User: The target is glucosamine kinase from an unclassified Brenneria: MKCVLKDMPIDADQPFDEARESGLCQQLWPGQSRFMIVTGGFTRVLYWHDGKLACRGGECFPIGNPASLSRLGLWAIQEMLQAVENIMPLSPLSESLFAHFNNSIEQVIDWSKQARPEDYTRQAKRLLARPYDVLSMQLLRRCAGELNELLSHPPVSRPDTVWLSGELAAACFPYLDPGGRAP

The starting nanobody, numbered sequentially, is: QVQLVESGGGLVQAGGSLRLSCAASGRTFSELSMGWFRQAPGKERDIVAAINAEDGYTYYADSVKGRFTISRDNAKNTVYLQMNSLKPEDTAVYYCNAPPTSTSISLLEGSWGQGTQVTVSS

This is the structural model for those sequences.
Amino acid sequence: MKCVLKDMPIDADQPFDEARESGLCQQLWPGQSRFMIVTGGFTRVLYWHDGKLACRGGECFPIGNPASLSRLGLWAIQEMLQAVENIMPLSPLSESLFAHFNNSIEQVIDWSKQARPEDYTRQAKRLLARPYDVLSMQLLRRCAGELNELLSHPPVSRPDTVWLSGELAAACFPYLDPGGRAP
Amino acid sequence: QVQLVESGGGLVQAGGSLRLSCAASGRTFSELSMGWFRQAPGKERDIVAAINAEDGYTYYADSVKGRFTISRDNAKNTVYLQMNSLKPEDTAVYYCNAPPTSTSISLLEGSWGQGTQVTVSS
């Protein structure tokens, strides 16, 4: 199965809305099938087939929502905190993240008690502004691993191509296998 | 739309130097973070050096620290990789890449270009 980056008008920074997204698929691809992963704050796997939209993922942050900006942001905060607590050198990204909280572990903790998925998504956007930071590359490889896992569960029809969309998919793309892995 | 073209590869003896160029077209170059990657036969593509647009941070793989230098020339829309003290293990196809920024790049259709071959003879 081949992975292709496409610019699609589905906003994955918002939760899945079946009526809106199904209506969009009907407008764009009447009578066609599409296998898609739309990446963002709420990354979801979509299968448009026979005029119906099947969806999985994009729910239950932090225990769910794999391959998402919200999860990536959670990891960035976790890694930054571990480095601070273990008195390890901070990458420029980690320094920027910690400075946002006035270099205070207590402020990170207080913020995390009320943080929503959108708040973690904002932190992930800071990571994407520094794509070659050593922490960014580490976490984007990890995110690409989650994308590969989502790709390992195709529809029964086993489509030839999956469309990947969103800036997270683009940032992860160098770390995916070319043409998708199909043993 | 951004196009990236690598050049400057060639055959060189161990201890020699080469300068690779990555020319970008179609948008404001200073907004692009840029990376050099290399792939030897039978190996995975690995990052070699990079420069982030946000803060100018440079990254170097341990295997090239002190020997390679990444730089950019915004007037020419070009990123350079100066490779000194070349070793046979630096033999690879070298690629440049500019991942999208959130505001100004349409998603690239996902493929690597042809790259530029660097061969270091012993």
């Amino acid at each position: 199965m081949k992975c292709v980056l496409k610019d699609m008008p589905i906003d994955a920074d918002q939760p899945f809305d079946e009526a809106r997204e199904s209506g969009l698929c009907q407008q764009l691809w009447p009578g066609q099938s599409r296998f898609m992963i739309v990446t963002g704050g709420f990354t979801r796997v979509l299968y448009w087939h026979d005029g119906k939209l099947a969806c999985r993922g994009g729910e239950c942050f932090p225990i769910g929502n794999p391959a998402s900006l919200s999860r990536l942001g959670l990891w960035a905060i976790q890694e930054m905190l571990q480095a601070v607590e273990n008195i390890m050198p901070l990458s420029p990204l980690s320094e920027s993240l910690f400075a946002h909280f006035n270099n205070s572990i207590e402020q990170v903790i207080d913020w995390s008690k009320q943080a929503r998925p959108e708040d973690y998504t904002r932190q992930a956007k800071r990571l994407l502004a520094r794509p070659y930071d050593v922490l960014s590359m580490q976490l984007l490889r990890r995110c690409a691993g989650e994308l590969n896992e989502l790709l390992s569960h195709p529809p029964v029809s086993r489509p030839d191509t999956v469309w990947l969309s969103g800036e997270l998919a683009a940032a992860c793309f160098p770390y995916l296998d070319p043409g998708g892995r199909a043993p | 739309q951004v196009q990236l073209v690598e050049s400057g590869g060639g055959l060189v003896q161990a201890g020699g130097s080469l300068r690779l160029s990555c020319a970008a077209s179609g948008r404001t170059f200073s907004e692009l973070s840029m990376g050099w990657f290399r792939q030897a036969p039978g190996k995975e593509r690995d990052i070699v050096a990079a420069i982030n647009a946000e803060d100018g941070y440079t990254y170097y793989a341990d295997s090239v620290k002190g020997r390679f230098t990444i730089s950019r020339d915004n007037a020419k829309n070009t990123v350079y990789l100066q490779m000194n003290s070349l070793k046979p293990e630096d033999t690879a196809v070298y690629y440049c890449n500019a991942p999208p920024t959130s505001t100004s790049i349409s998603l690239l259709e996902g493929s690597w270009g042809q790259g530029t071959q660097v061969t270091v003879s012993s």

Expert: All structures and binding changes here are computed predictions, not measurements.

User: The first trial changes binder glycine 35 to phenylalanine and glycine 110 to glutamine. The glycines graze target Tyr132 and Leu5, respectively. Does the variant retain, exceed or fall short of the starting binding?

Expert: It is predicted to fall far short. No reliable pose emerges, so contacts cannot explain why. The start remains the running best.

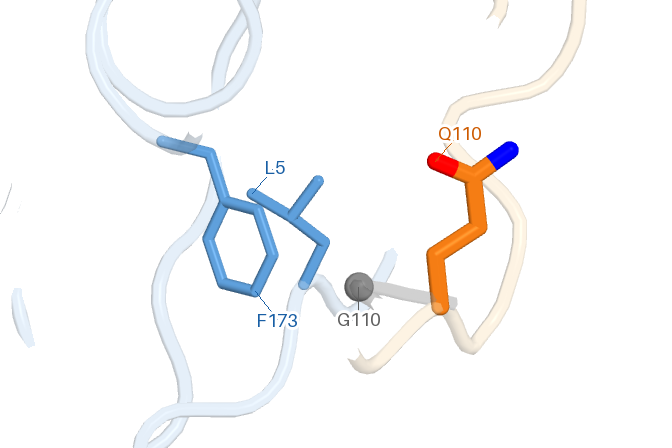
Glycine 110 to glutamine near target Leu5 and Phe173, with old side chains gray, new ones orange and target residues blue. The close-ups each come from a single predicted structure, whose polar contacts are dashed; some don't hold up in repeat predictions, and the text doesn't count them.

User: Say we change alanine 50 to glycine and glycine 110 to serine. Binder Ala50 rests against target Tyr132, while Gly110 skims target Leu5. Gain, loss or no real change?

Expert: A predicted gain, and both substitutions carry forward. Binder Gly50 only brushes target Tyr132, and Ser110 has no steady partner, but binder Tyr59 now meets that tyrosine. Removing a methyl may let the rings settle together, though neither substitution is isolated.

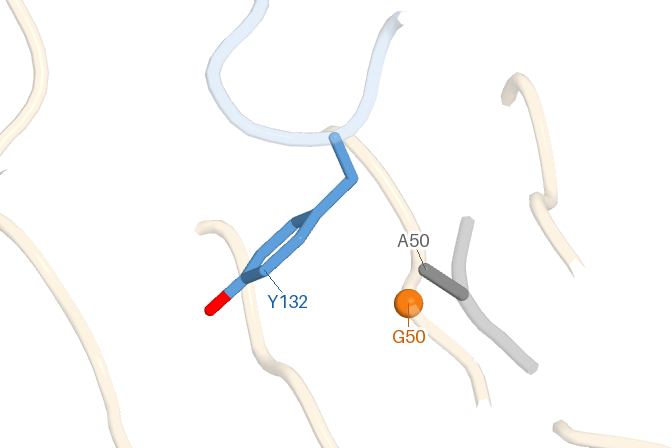
Alanine 50 to glycine beside target Tyr132.

User: Binder Asp55 forms a salt bridge with target Arg130, and Tyr59 contacts target Tyr132 and Met137. Does changing aspartate 55 to tyrosine and tyrosine 59 to valine leave binding intact?

Expert: No, it severely impairs predicted binding, and the running best stands. There is no trustworthy pose, but losing a charge pair and an aromatic contact together is plausibly costly.

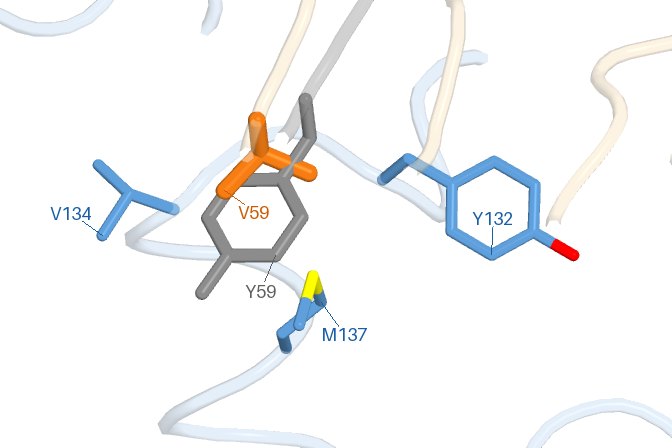
Tyrosine 59 to valine near target Tyr132, Val134 and Met137.

User: Binder Asn97 lightly touches target Tyr132 and Pro174. Would asparagine 97 to phenylalanine compromise the hold?

Expert: Unlikely; the modelled hold tightens, and this becomes the running best. Phe97 lies against target Phe173 and Pro174, its backbone hydrogen-bonding to target Tyr132. Binder Ile105 also reaches target Asp7. The ring probably suits the hydrophobic patch better than a polar amide.

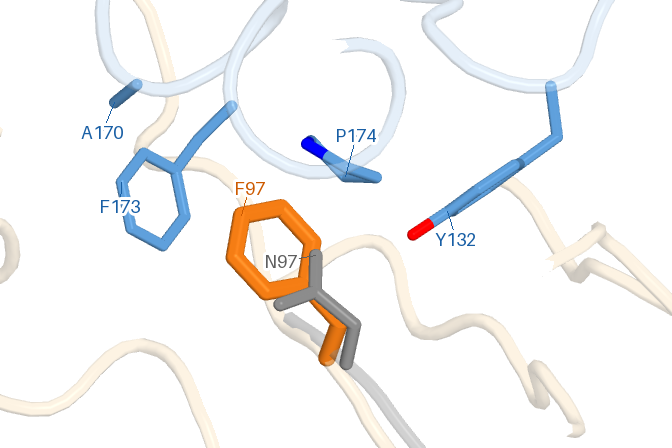
Asparagine 97 to phenylalanine among target Tyr132, Phe173 and Pro174.

User: Binder Ile51 and Ser111 graze target Tyr132 and Leu5, respectively. Is binding preserved with isoleucine 51 to methionine and serine 111 to tryptophan?

Expert: Yes, essentially preserved in the prediction, and neither is kept. Met51 remains marginal, while Trp111 leans on target Leu5, apparently for little net benefit.

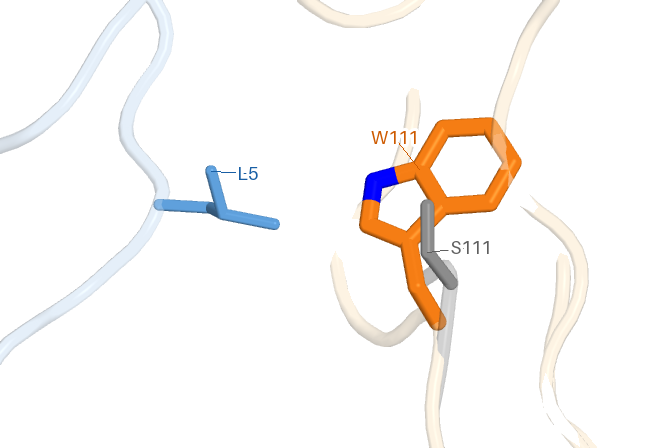
Serine 111 to tryptophan beside target Leu5.

User: Binder Met34 skims target Tyr132, and Pro100 sits against target Ala170. With methionine 34 to isoleucine and proline 100 to threonine, does binding match, exceed or fall short of the running best?

Expert: It is predicted to exceed it, and both carry forward. Ile34 and Thr100 only brush those same partners, and binder Ile105 loses target Asp7, so the contacts don't explain the gain.

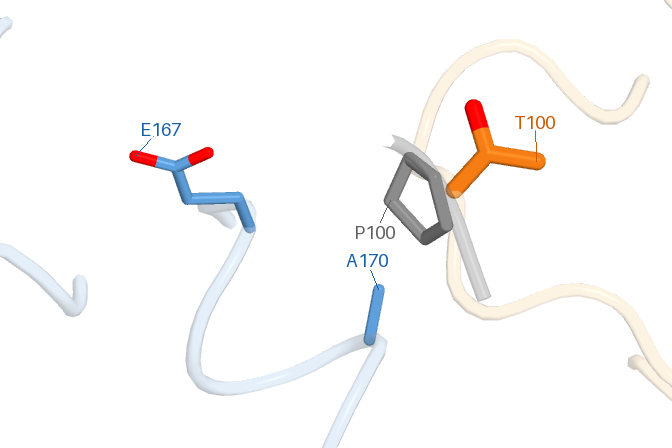
Proline 100 to threonine near target Glu167 and Ala170.

User: Say we change isoleucine 34 to tryptophan and aspartate 55 to tyrosine, replacing a light contact with target Tyr132 and the salt bridge to target Arg130. Gain, loss or no real change?

Expert: A computed loss, so both are dropped. Trp34 and Tyr55 merely graze those partners. Binder Tyr57 shifts from target Tyr132 and Asp133 to Arg130, and binder Pro99 gains target Ala170. The missing salt bridge is a plausible cause, though the tryptophan could contribute.

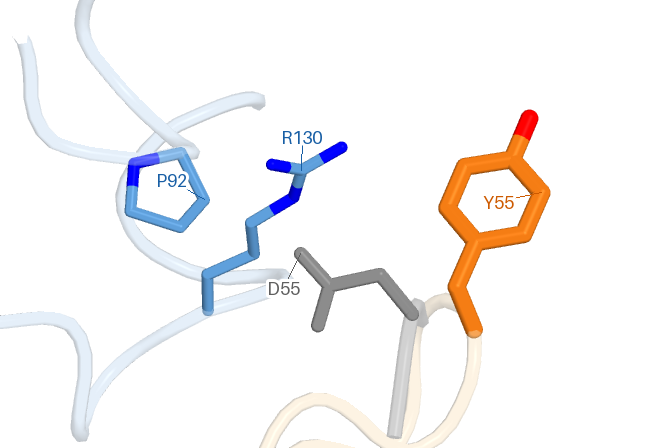
Aspartate 55 to tyrosine near target Pro92 and Arg130.

User: Binder Leu107 has no steady partner, and Leu108 just reaches target Val4. Do leucine 107 to tryptophan and leucine 108 to isoleucine leave binding intact?

Expert: Yes, predicted binding is essentially untouched, and the running best stays. Neither new residue makes a lasting contact, suggesting these side chains contribute little to the interface.

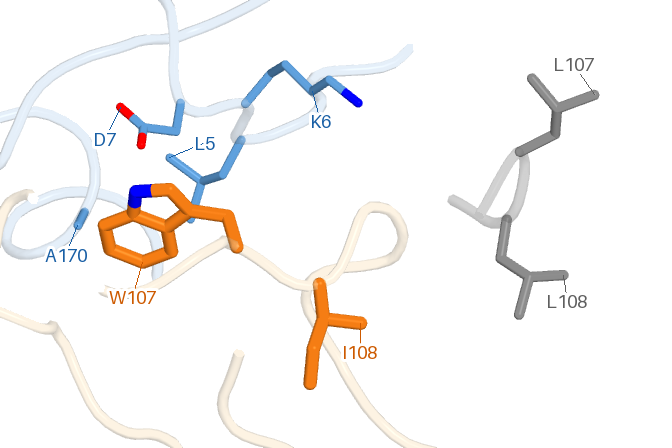
Leucine 107 to tryptophan and leucine 108 to isoleucine near target Leu5, Lys6 and Asp7, with the old binder overlaid on the new pose.

User: Binder Phe97 now contacts target Leu5, Phe173 and Pro174 and hydrogen-bonds to Tyr132, while binder Thr100 brushes target Ala170. Would phenylalanine 97 to asparagine and threonine 100 to alanine compromise the hold?

Expert: Yes, the modelled hold weakens greatly, and neither is kept. Asn97 retains the backbone hydrogen bond but loses the packing, and binder Ser111 leaves target Phe173, although Ala100 settles against target Ala170. Given the earlier single substitution, losing the ring probably matters most.

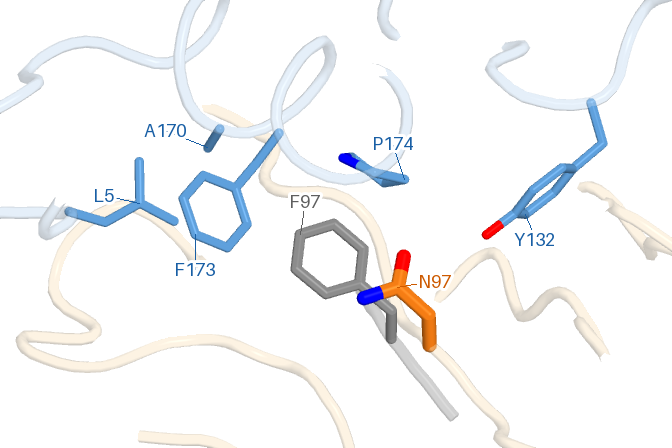
Phenylalanine 97 to asparagine among target Leu5, Tyr132, Phe173 and Pro174.

User: Binder Asn52 nestles against target Arg130 and Tyr132, hydrogen-bonding to the latter's backbone. Is binding preserved with asparagine 52 to tyrosine?

Expert: No, predicted binding is sharply reduced, so Asn52 stays. Tyr52 spreads across target Arg130 through Asp133, bonding to the Asp133 backbone instead. Binder Glu54 loses target Ala129 and Arg130, and binder Tyr57 loses target Tyr132. The larger ring seems to displace its neighbors.

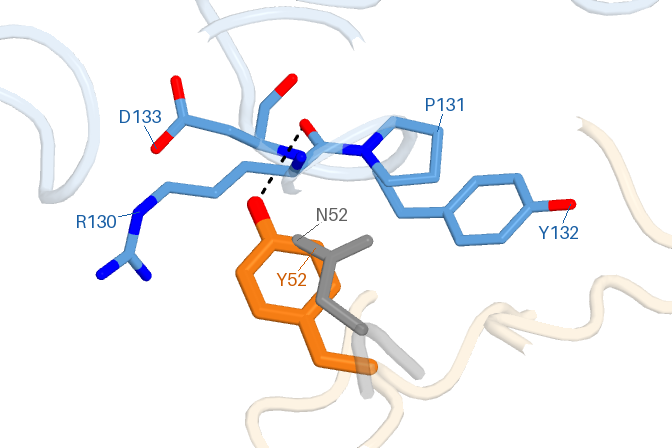
Asparagine 52 to tyrosine beside target Arg130, Pro131, Tyr132 and Asp133.

User: Now pair asparagine 52 to tyrosine with tyrosine 57 to arginine. Binder Tyr57 lies against target Pro92, Tyr132 and Asp133. Does binding match, exceed or fall short of the running best?

Expert: It falls far short in the prediction, and both are dropped. Tyr52 bonds to the backbones of target Tyr132 and Asp133, and binder Ser110 gains a backbone bond with target Leu5. However, binder Glu54 again loses its packing, and Arg57 approaches target Arg130. Charge repulsion may accompany the crowding.

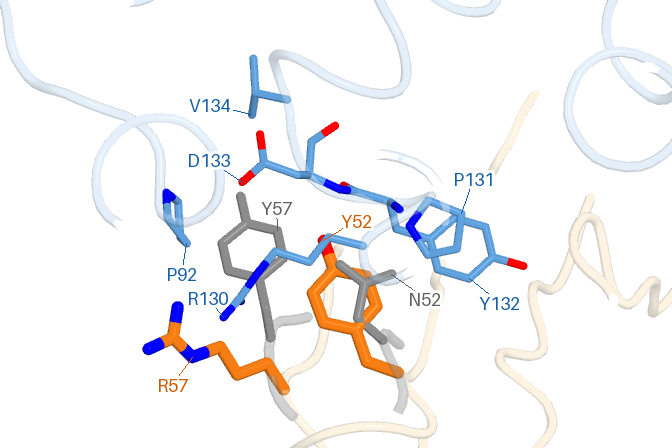
Asparagine 52 to tyrosine and tyrosine 57 to arginine near target Pro92, Arg130, Tyr132 and Asp133.

User: Say we change serine 33 to isoleucine and tyrosine 59 to tryptophan. The serine contacts target Pro131 and Tyr132; the tyrosine contacts target Tyr132 and Met137. Gain, loss or no real change?

Expert: A predicted loss, leaving the running best unchanged. Both keep their partners, and Ile33 adds target Ala129, but binder Glu54 and Tyr57 lose packing on that target loop. Extra bulk at either position may be responsible.

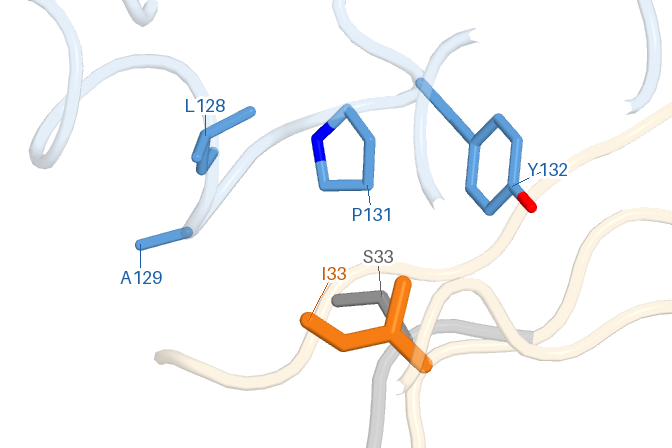
Serine 33 to isoleucine near target Ala129, Pro131 and Tyr132.

User: Binder Gly35 now hydrogen-bonds through its backbone to target Tyr132. Does glycine 35 to valine leave binding intact?

Expert: No, it impairs computed binding, so glycine stays. Val35 presses against target Tyr132 without that bond. Binder Arg45 gains bonds to the backbones of target Pro174 and Leu176, but binder Asp46 loses its salt bridge to target Arg141, and binder Ile47 loses target Tyr132. A side chain here probably crowds that tyrosine, consistent with the earlier Phe35 variant.

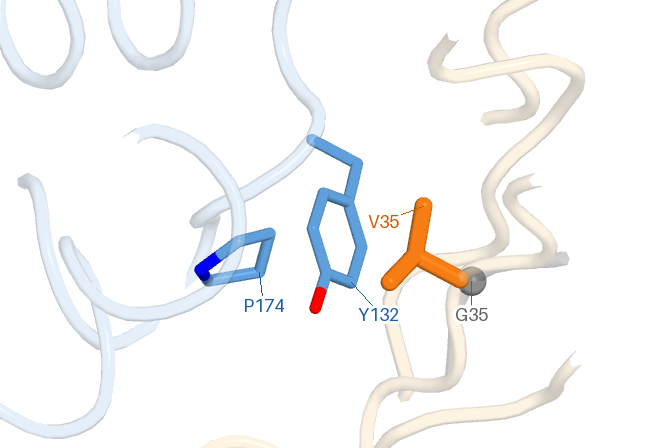
Glycine 35 to valine near target Tyr132 and Pro174.

User: Binder Tyr59 rests on target Tyr132 and Met137, and Pro99 on target Pro131 and Ala171. Would tyrosine 59 to asparagine and proline 99 to tryptophan compromise the hold?

Expert: Yes, it is expected to loosen, and neither is kept. Asn59 still meets target Met137 and bonds to the Tyr132 backbone, while Trp99 adds target Leu128, Glu167 and Ala170. Yet binder Phe97 loses its hydrogen bond, and Ser111 leaves target Phe173. Either the lost ring or the added bulk could disturb the fit.

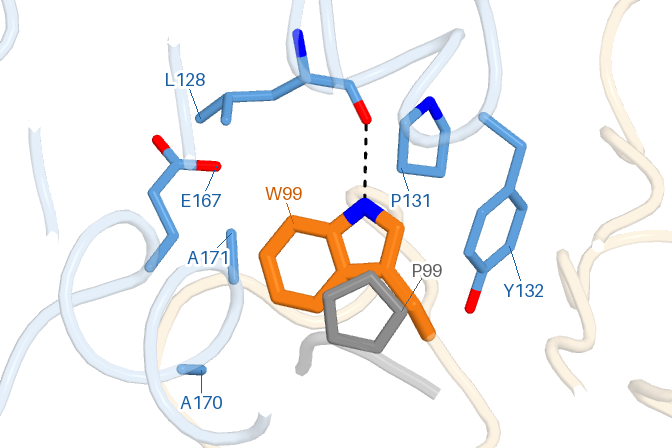
Proline 99 to tryptophan among target Leu128, Pro131, Glu167, Ala170 and Ala171.

User: Is binding preserved with tyrosine 57 to tryptophan, replacing the ring against target Pro92, Tyr132 and Asp133?

Expert: Yes, predicted binding is essentially preserved, and the running best stands. Trp57 keeps only target Pro92, so an aromatic contact there may suffice.

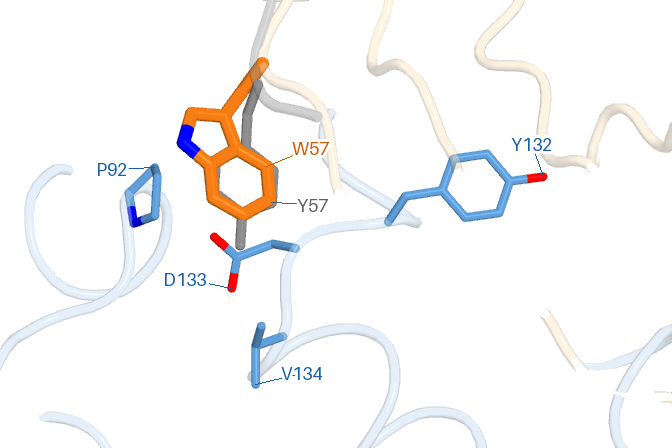
Tyrosine 57 to tryptophan near target Pro92, Tyr132 and Asp133.

User: Which design is best overall?

Expert: This one, predicted to bind far better than the start: QVQLVESGGGLVQAGGSLRLSCAASGRTFSELSIGWFRQAPGKERDIVAGINAEDGYTYYADSVKGRFTISRDNAKNTVYLQMNSLKPEDTAVYYCFAPTTSTSISLLESSWGQGTQVTVSS

It carries methionine 34 to isoleucine, alanine 50 to glycine, asparagine 97 to phenylalanine, proline 100 to threonine and glycine 110 to serine, and its interface is confidently modelled.

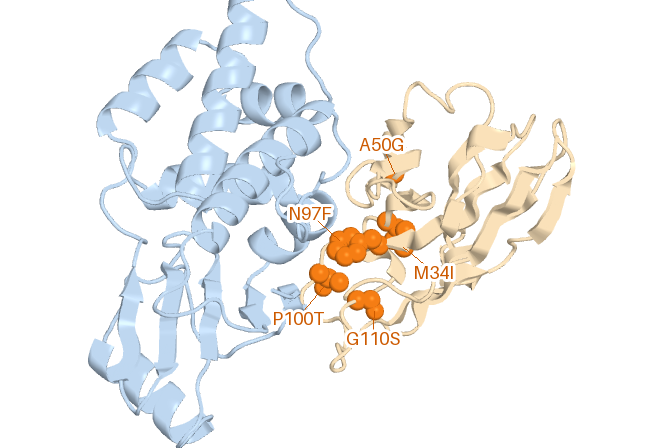
The final complex, with the target pale blue, the binder pale orange and substituted side chains as orange spheres.

User: What does this target want from a binder?

Expert: The predictions favor a snug pocket around target Tyr132, lined by binder Ser33, Phe37, Ile47, Asn52 and Tyr59. Glycine at binder position 35, and perhaps 50, appears to leave room, while compact Asn52 bonds to the target backbone.

They also favor binder Phe97 against target Leu5, Phe173 and Pro174, acidic binder residues 54 and 55 beside target Arg130, and an aromatic residue 57 against target Pro92.

They disfavor bulk at binder positions 35 and 52 and, less certainly, positive charge near target Arg130. Larger side chains that add contacts while displacing established ones tend to lower predicted binding.